# Designing a nanobody against a Pirellulaceae Hpt domain protein

The starting design is a 116-residue nanobody lying across a mostly helical surface of its target, a signal transduction histidine kinase phosphotransfer (Hpt) region domain protein from Pirellulaceae.

Target: MDESQSPSHDWRAQLSGHAGDHKETLIAISDAFLEEVPMLIERIRKAAGSGDSRTLRTAAHTLKSCFRYVASDDDINAAAEVEKKADSPDQITQQQIDHLDQLAQKWCQRVGQLKAETAQSI

Starting nanobody: QLQLVESGGGLVQAGGSLRLSCTASGSSGSMGWFRQGPGKEREFVAVILLPSGRTYYVDSVKGRFTISRDNAKNTLYLQMNSLKSEDTAVYYCAASDDPFFNFEYWGKGTRVTVSS

A model of the two together, with the target as the first chain:
Amino acid sequence: MDESQSPSHDWRAQLSGHAGDHKETLIAISDAFLEEVPMLIERIRKAAGSGDSRTLRTAAHTLKSCFRYVASDDDINAAAEVEKKADSPDQITQQQIDHLDQLAQKWCQRVGQLKAETAQSI
Amino acid sequence: QLQLVESGGGLVQAGGSLRLSCTASGSSGSMGWFRQGPGKEREFVAVILLPSGRTYYVDSVKGRFTISRDNAKNTLYLQMNSLKSEDTAVYYCAASDDPFFNFEYWGKGTRVTVSS
Repeated sequence: MDESQSPSHDWRAQLSGHAGDHKETLIAISDAFLEEVPMLIERIRKAAGSGDSRTLRTAAHTLKSCFRYVASDDDINAAAEVEKKADSPDQITQQQIDHLDQLAQKWCQRVGQLKAETAQSI
Repeated sequence: QLQLVESGGGLVQAGGSLRLSCTASGSSGSMGWFRQGPGKEREFVAVILLPSGRTYYVDSVKGRFTISRDNAKNTLYLQMNSLKSEDTAVYYCAASDDPFFNFEYWGKGTRVTVSS
């Protein structure tokens, strides 16, 4: 009976809730997520490498907002830490950017799968 | 607290056009349009995301509706062409402090009725 099978984070319910449980809205949000998130990772990587603090801050802030649709606090905080360090971009490590990229890939894969499932259930 | 006021709703013949406006009392992040048809739940129509400026639409309105924004006037527009009876709804303006789909502020709505 005491099963540790309960998820601590129901990201499908979280994303569906933002869509008001409306399938066309979920697809539109998913399309935006799948286009915006990879672009934001590339902007973060470029801005960190060139020391462009304003672009870095804006891109990290935007990625944080995208992650709020699906991600747990840990993943959201990873984006928030890059945003917080944007004025000192030399303190942002390649490992932090690579980790953020890995999180972005994970969430894009999950969102893409949910979008495909939602489109099939019309 | 951000205030949103919609206008431009009315009765229009199928195939016709309408332009909705939404004036915000101050600056905001992303803005969008939602609608609620008779006996239906509120559904997303279109959004302009900041900072990218990219627009996204539900499939049922793509090619017919155009969302745009005049940042100097804090005004959001929805140009609705080739209107259909299923577009009949109360249209709501929405805005967010966040740059993505996290809408916290809502207008009271403007009614659009499309007669066949």

All structures and changes in binding described here are computed predictions, with no measurement to confirm them. Numbering is sequential along each chain rather than by an antibody scheme, and residues belong to the nanobody unless assigned to the target.

In the third binding loop, CDR3, Phe100 and Phe101 rest against target Ile29, Ala32 and Tyr69, while Asp98 pairs with target Arg68. Around CDR2, Arg54 and Tyr56 meet the acidic target residues Glu35 and Glu36. Framework residue Phe44 leans on target Thr25 and Ala28. This is the first working design, and each new design is built from and compared with the working design of the moment.

## The aromatic center and its neighbors

Changing phenylalanine 100 to leucine and phenylalanine 101 to arginine ranks far lower. Both rings leave the hydrophobic patch around target Ile29 and Ala32, and a charge arrives that probably suits it poorly. No reliable binding arrangement is predicted, so the new contacts are unknown.

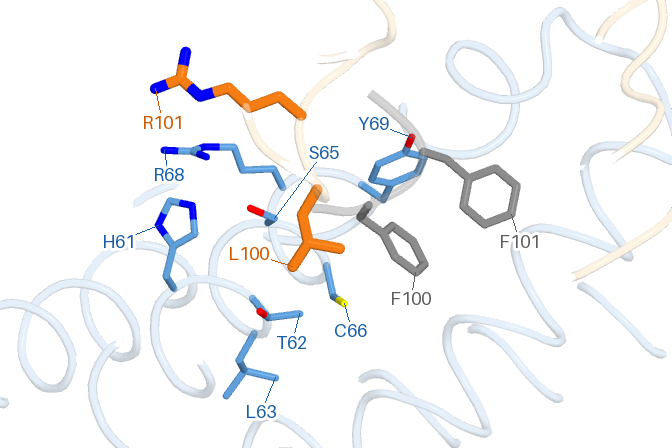
Leu100 and Arg101 overlaid on the earlier pose near target Cys66 and Tyr69, with old side chains gray, new ones orange and target residues blue. Only one of the repeated predictions is pictured each time, with dashes for its possible hydrogen bonds; the text follows the consensus of the predictions, so the two can differ.

Tyrosine 56 to threonine, alone, also ranks far lower. The tyrosine covers target Ala32 and hydrogen bonds to target Glu35 and Glu36. Threonine keeps a hydroxyl but is probably too short to do both jobs, and the nanobody's placement becomes uncertain.

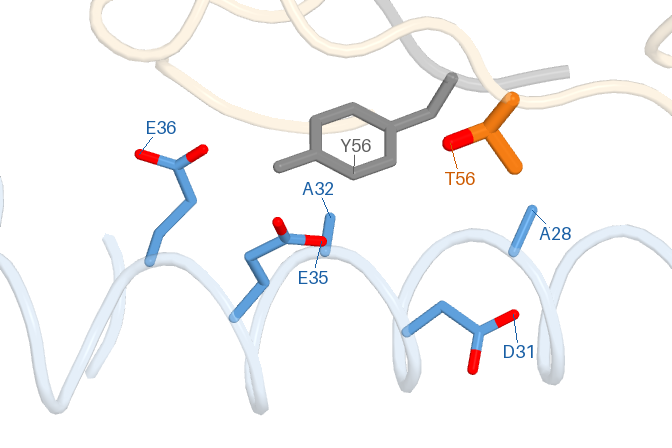
Tyrosine 56 to threonine beside target Ala32, Glu35 and Glu36.

With phenylalanine 101 to leucine, the design ranks lower. Leucine still touches target Ile29 and Tyr69 and keeps the backbone hydrogen bond to the latter, but misses target Ala32. Pro51 and Ser52 lose contacts too. Hydrophobic character alone seems insufficient without the ring's reach.

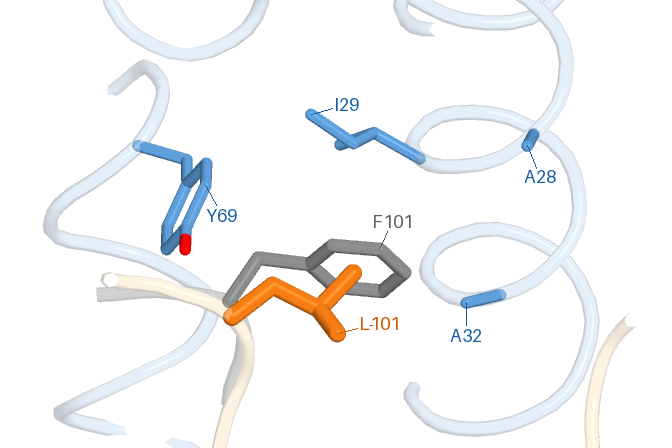
Phenylalanine 101 to leucine among target Ile29, Ala32 and Tyr69.

Pairing leucine 49 to tryptophan with tyrosine 56 to aspartate ranks far lower. Both original residues contact target Glu36, and no dependable complex emerges without them. Aspartate may be repelled by the acidic helix, or tryptophan may crowd it.

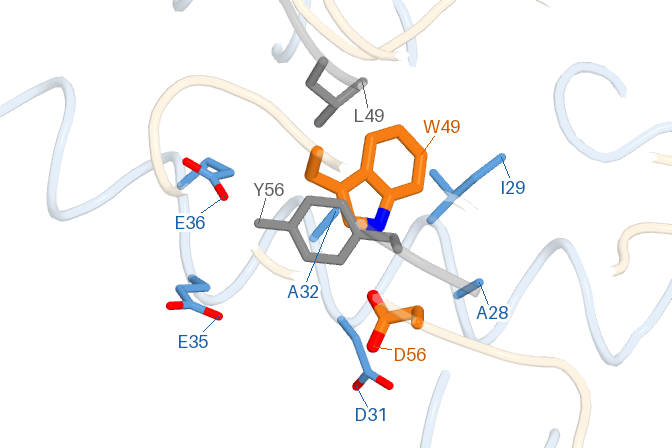
Leucine 49 to tryptophan and tyrosine 56 to aspartate near target Asp31, Glu35 and Glu36.

Leucine 49 to lysine plus phenylalanine 100 to tyrosine lands far lower as well. Phe100 sits among target Ala32, Phe33 and Cys66, where an added hydroxyl could be hard to bury. Lysine might seem a match for target Glu36, but the model is too uncertain to show any pairing.

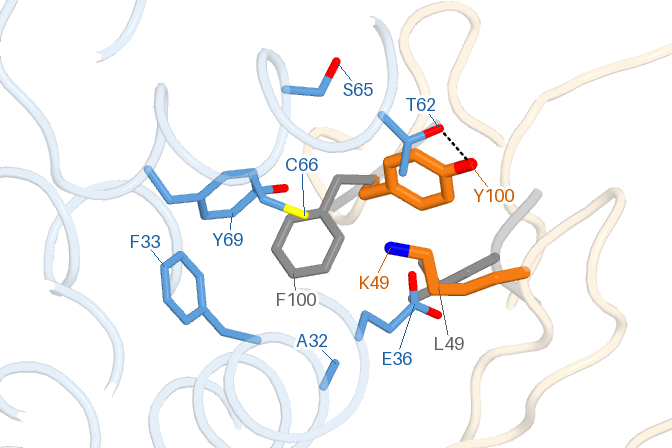
Leucine 49 to lysine and phenylalanine 100 to tyrosine near target Phe33, Glu36 and Cys66.

A design combining arginine 54 to tyrosine, tyrosine 56 to methionine and asparagine 102 to glycine ranks far lower. It removes groups that form salt bridges and hydrogen bonds with target Glu35 and Glu36, and glycine may loosen the backbone that bonds to target Tyr69. No trustworthy fit results.

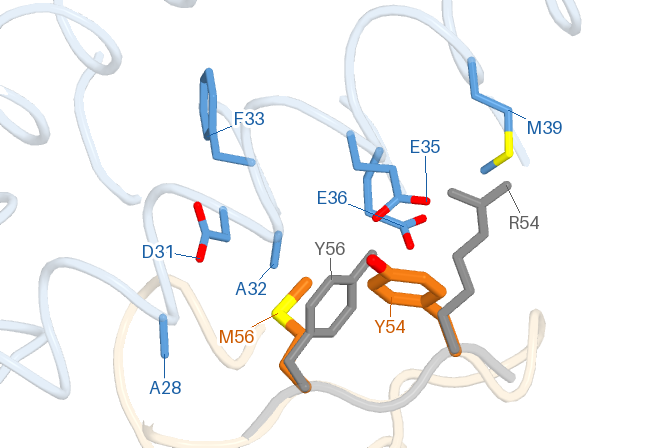
Tyr54 and Met56 overlaid on the earlier pose near target Glu35, Glu36 and Met39.

## The loop edges

Glycine 29 to glutamate with asparagine 102 to aspartate ranks higher and becomes the working design. Position 29 has no lasting target contact either way, and position 102 keeps its backbone hydrogen bond to target Tyr69. Elsewhere, Glu41 gains a hydrogen bond to target His22 and Phe101 reaches target Ala28, while Pro51 and Phe100 lose some packing. These mixed shifts do not clearly explain the gain.

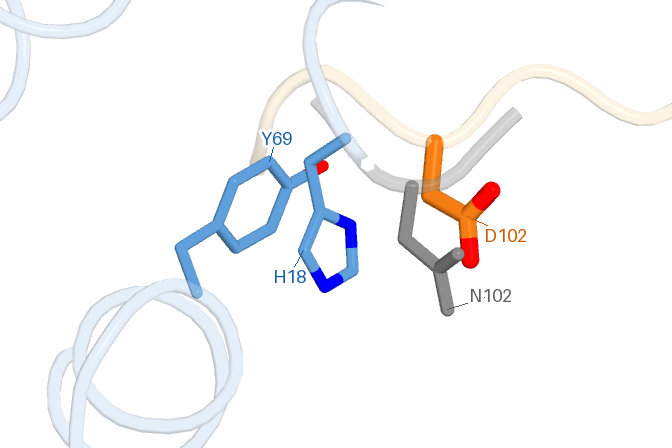
Asparagine 102 to aspartate near target His18 and Tyr69.

Changing proline 51 to tyrosine moves the ranking higher, and the substitution is kept. Proline only grazes target Thr58 and Thr62, whereas tyrosine lies against target Glu36, Leu40 and Thr62 and hydrogen bonds to that glutamate. Filling this space apparently outweighs losing the salt bridge between Arg54 and target Glu35.

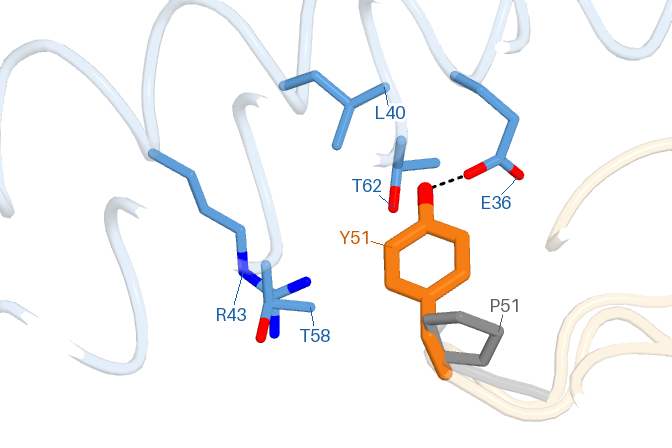
Proline 51 to tyrosine beside target Glu36, Leu40 and Thr62.

## CDR3 and the helix around target Ser65

Together, tyrosine 56 to arginine, aspartate 98 to asparagine and phenylalanine 100 to leucine rank far lower. Two rings that cover target Ala32 disappear, along with the charge that pairs with target Arg68. The complex cannot be modelled reliably, and any of these losses could be responsible.

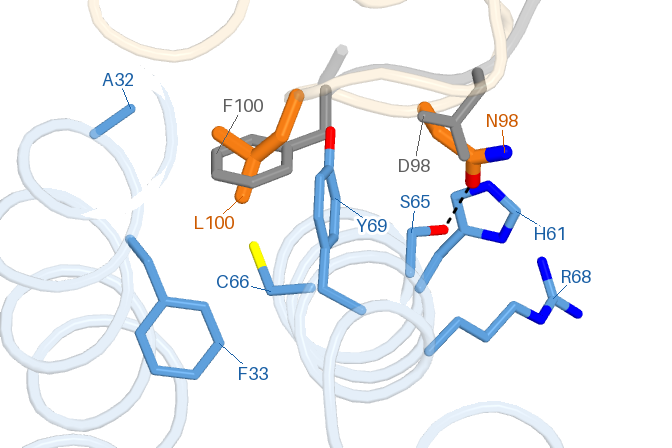
Aspartate 98 to asparagine and phenylalanine 100 to leucine near target Phe33, Ser65 and Arg68.

Aspartate 98 to glutamate with glutamate 104 to glutamine ranks about level and is not adopted. The longer acid preserves the hydrogen bond to target Ser65 and the salt bridge to target Arg68. Neither residue at 104 steadily engages the target.

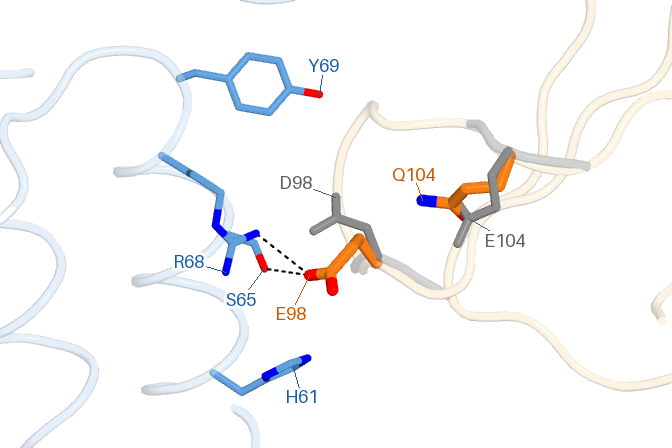
Aspartate 98 to glutamate and glutamate 104 to glutamine, with target Ser65 and Arg68.

Proline 99 to threonine ranks lower. Proline nestles against target His61, Thr62 and Ser65, while threonine merely brushes target Tyr69. Neighboring Phe100 also trades target Phe33 for target Glu36 and Thr62, suggesting that the rigid proline both supplies surface and positions the loop.

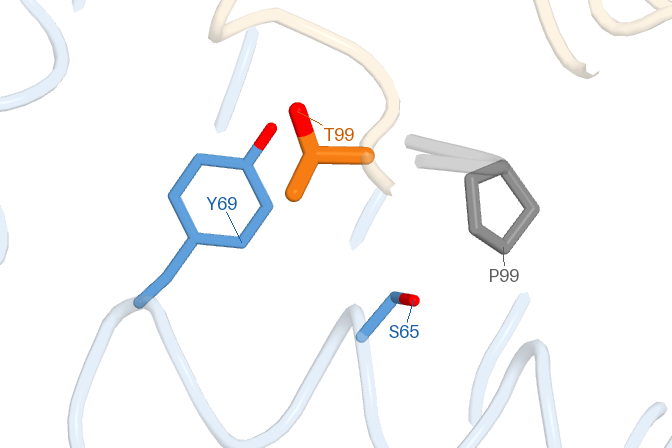
Proline 99 to threonine near target Ser65 and Tyr69, with the old binder overlaid on the new pose.

## Where CDR2 and CDR3 share the surface

The combination of leucine 49 to valine, serine 52 to asparagine and phenylalanine 101 to tyrosine ranks far lower. Valine loses contact with target Glu36, and Tyr51 and Arg54 stop packing against it, although Asn52 gains a hydrogen bond there. Tyr101 bonds to the backbone of target Ala28 but leaves target Ala32. The new polar contacts seem not to repay the lost packing.

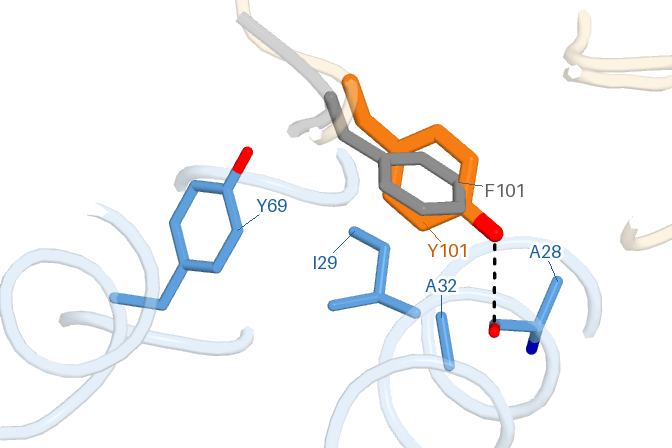
Phenylalanine 101 to tyrosine beside target Ala28, Ile29 and Ala32.

Tyrosine 51 to methionine with arginine 54 to isoleucine also falls far lower. Neither new side chain can supply the former hydrogen bond or salt bridge to target Glu36, which may be why the prediction finds no convincing placement.

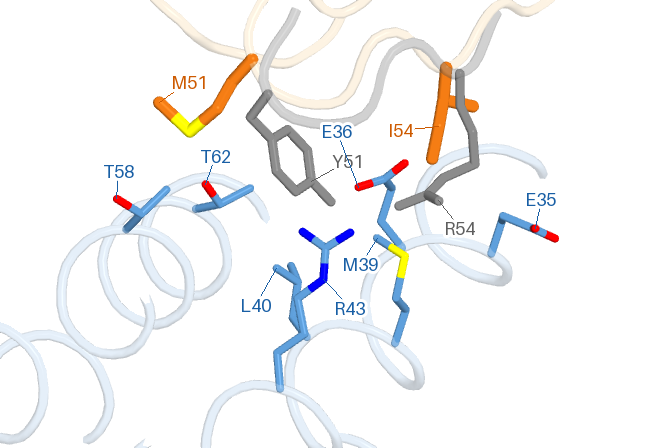
Tyrosine 51 to methionine and arginine 54 to isoleucine near target Glu36, Met39 and Leu40.

Changing tyrosine 56 to asparagine, aspartate 98 to serine and phenylalanine 101 to asparagine gives a far lower rank. Small polar groups replace two rings over target Ala32 and the acid facing target Arg68. This probably weakens several anchors at once, and the binding geometry is unresolved.

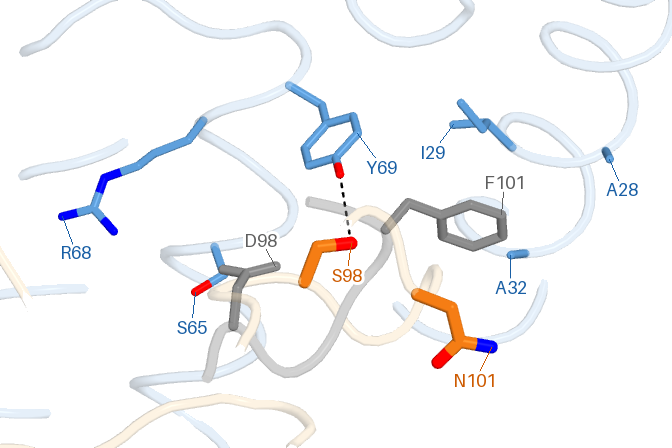
Aspartate 98 to serine and phenylalanine 101 to asparagine near target Ile29, Arg68 and Tyr69.

With tyrosine 51 to leucine, phenylalanine 101 to threonine and aspartate 102 to isoleucine, the design ranks far lower. Leucine lacks the hydroxyl that meets target Glu36, and consecutive beta-branched residues might disturb the backbone bonds to target Tyr69. There is no reliable structure to check this against.

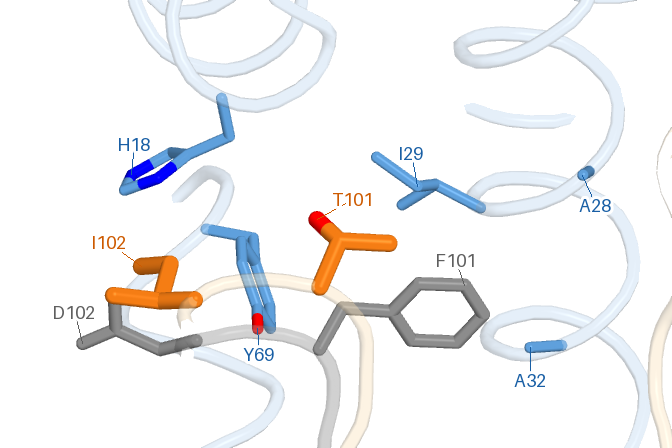
Phenylalanine 101 to threonine and aspartate 102 to isoleucine near target His18, Ile29 and Tyr69.

Tyrosine 51 to isoleucine plus phenylalanine 101 to leucine ranks far lower. Ile51 touches only target Thr58, giving up target Glu36, Leu40 and Thr62, while Leu101 again misses target Ala32. Leu101 alone costs less in the starting design, which suggests that losing Tyr51 adds to the damage.

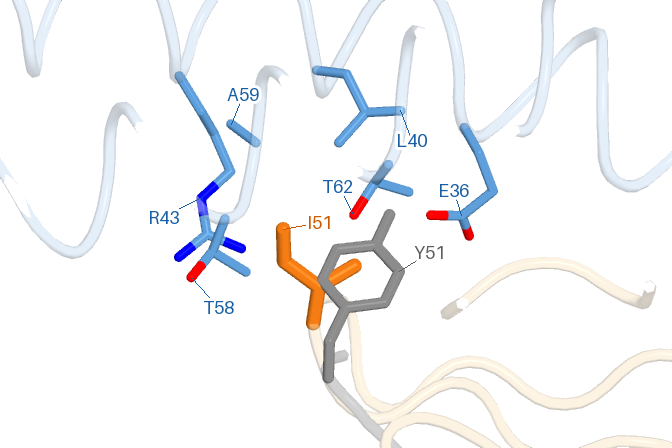
Tyrosine 51 to isoleucine near target Glu36, Leu40 and Thr58.

## The flanks of CDR3

Aspartate 98 to serine with aspartate 102 to tyrosine comes out lower. Tyr102 spreads over target His18, Arg68 and Tyr69 and hydrogen bonds to the target backbone, but Ser98 hardly reaches target Ser65 or Arg68. The added surface apparently does not replace the acid's hydrogen bond and salt bridge.

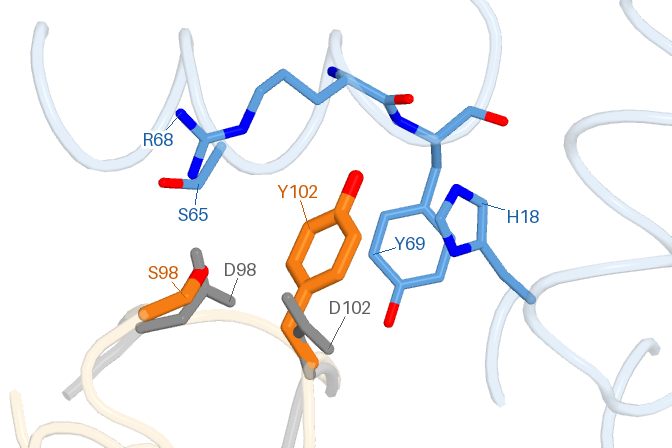
Aspartate 98 to serine and aspartate 102 to tyrosine near target His18, Ser65 and Arg68.

Glutamate 104 to glutamine, alone, leaves the rank essentially unchanged and is not kept. Neither side chain holds a contact with the target, so this charge seems to matter little.

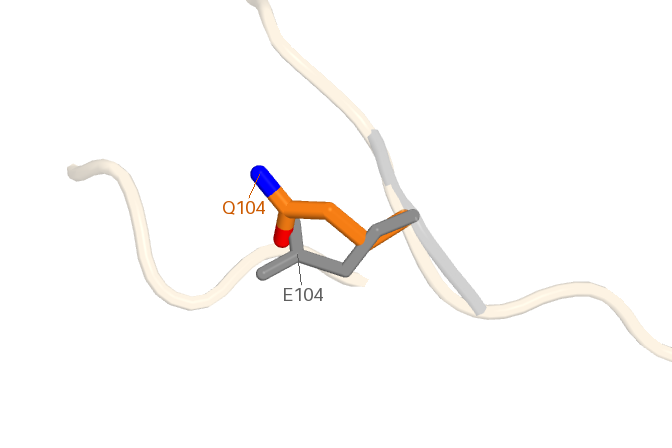
Glutamate 104 to glutamine, with no target residue close enough to draw.

A design with threonine 55 to alanine, serine 96 to glycine and aspartate 98 to glutamate ranks higher, and all three are kept. Glu98 retains target Ser65 and Arg68 and adds a hydrogen bond to target His61. Tyr56 gains packing with target Glu35, as does Phe100 with target Ile29. Positions 55 and 96 make no stable target contact before or after. Since Glu98 ranks level when paired with Gln104, the smaller residues may help the loops settle, but no design isolates their effect.

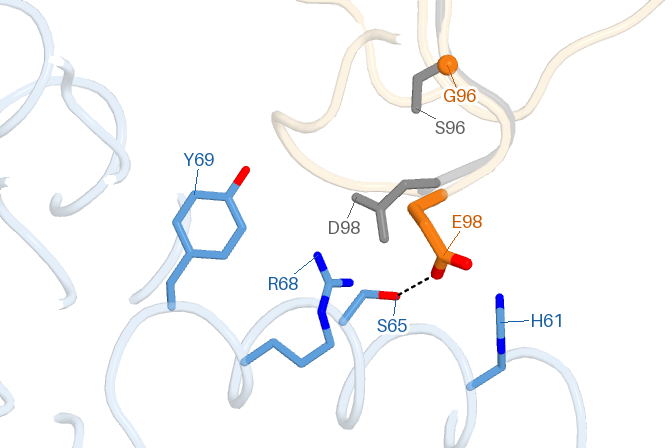
Serine 96 to glycine and aspartate 98 to glutamate, with target His61, Ser65 and Arg68.

## The interface as a whole

The best design overall ranks far higher than the start and has a confidently predicted interface. It carries glycine 29 to glutamate, proline 51 to tyrosine, threonine 55 to alanine, serine 96 to glycine, aspartate 98 to glutamate and asparagine 102 to aspartate.

Final nanobody: QLQLVESGGGLVQAGGSLRLSCTASGSSESMGWFRQGPGKEREFVAVILLYSGRAYYVDSVKGRFTISRDNAKNTLYLQMNSLKSEDTAVYYCAAGDEPFFDFEYWGKGTRVTVSS

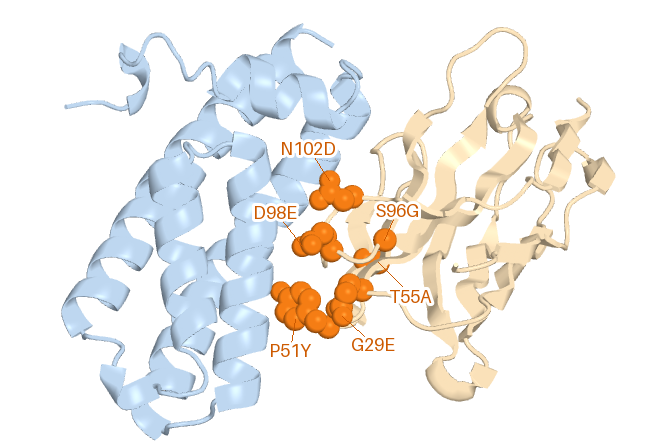
The final complex, with the target pale blue, the binder pale orange and side chains that differ from the start as orange spheres.

The predictions favor a hydrophobic center, with Phe100 and Phe101 over target Ile29, Ala32 and Tyr69, and Pro99 against target His61, Thr62 and Ser65. Around target Glu36 they favor side chains that combine packing with a polar bond: Tyr51, Tyr56 and Arg54. Target Arg68 is best met by an acid at 98, and in the final model it also pairs with Asp102.

Single substitutions directly support Tyr51, Tyr56, Pro99 and Phe101, while the other preferences rest on contacts and combined changes. For predicted binding, avoid shrinking the aromatic residues, making the central phenylalanines more polar, removing the charged partners of target Glu36 and Arg68, or trading close packing for an extra hydrogen bond.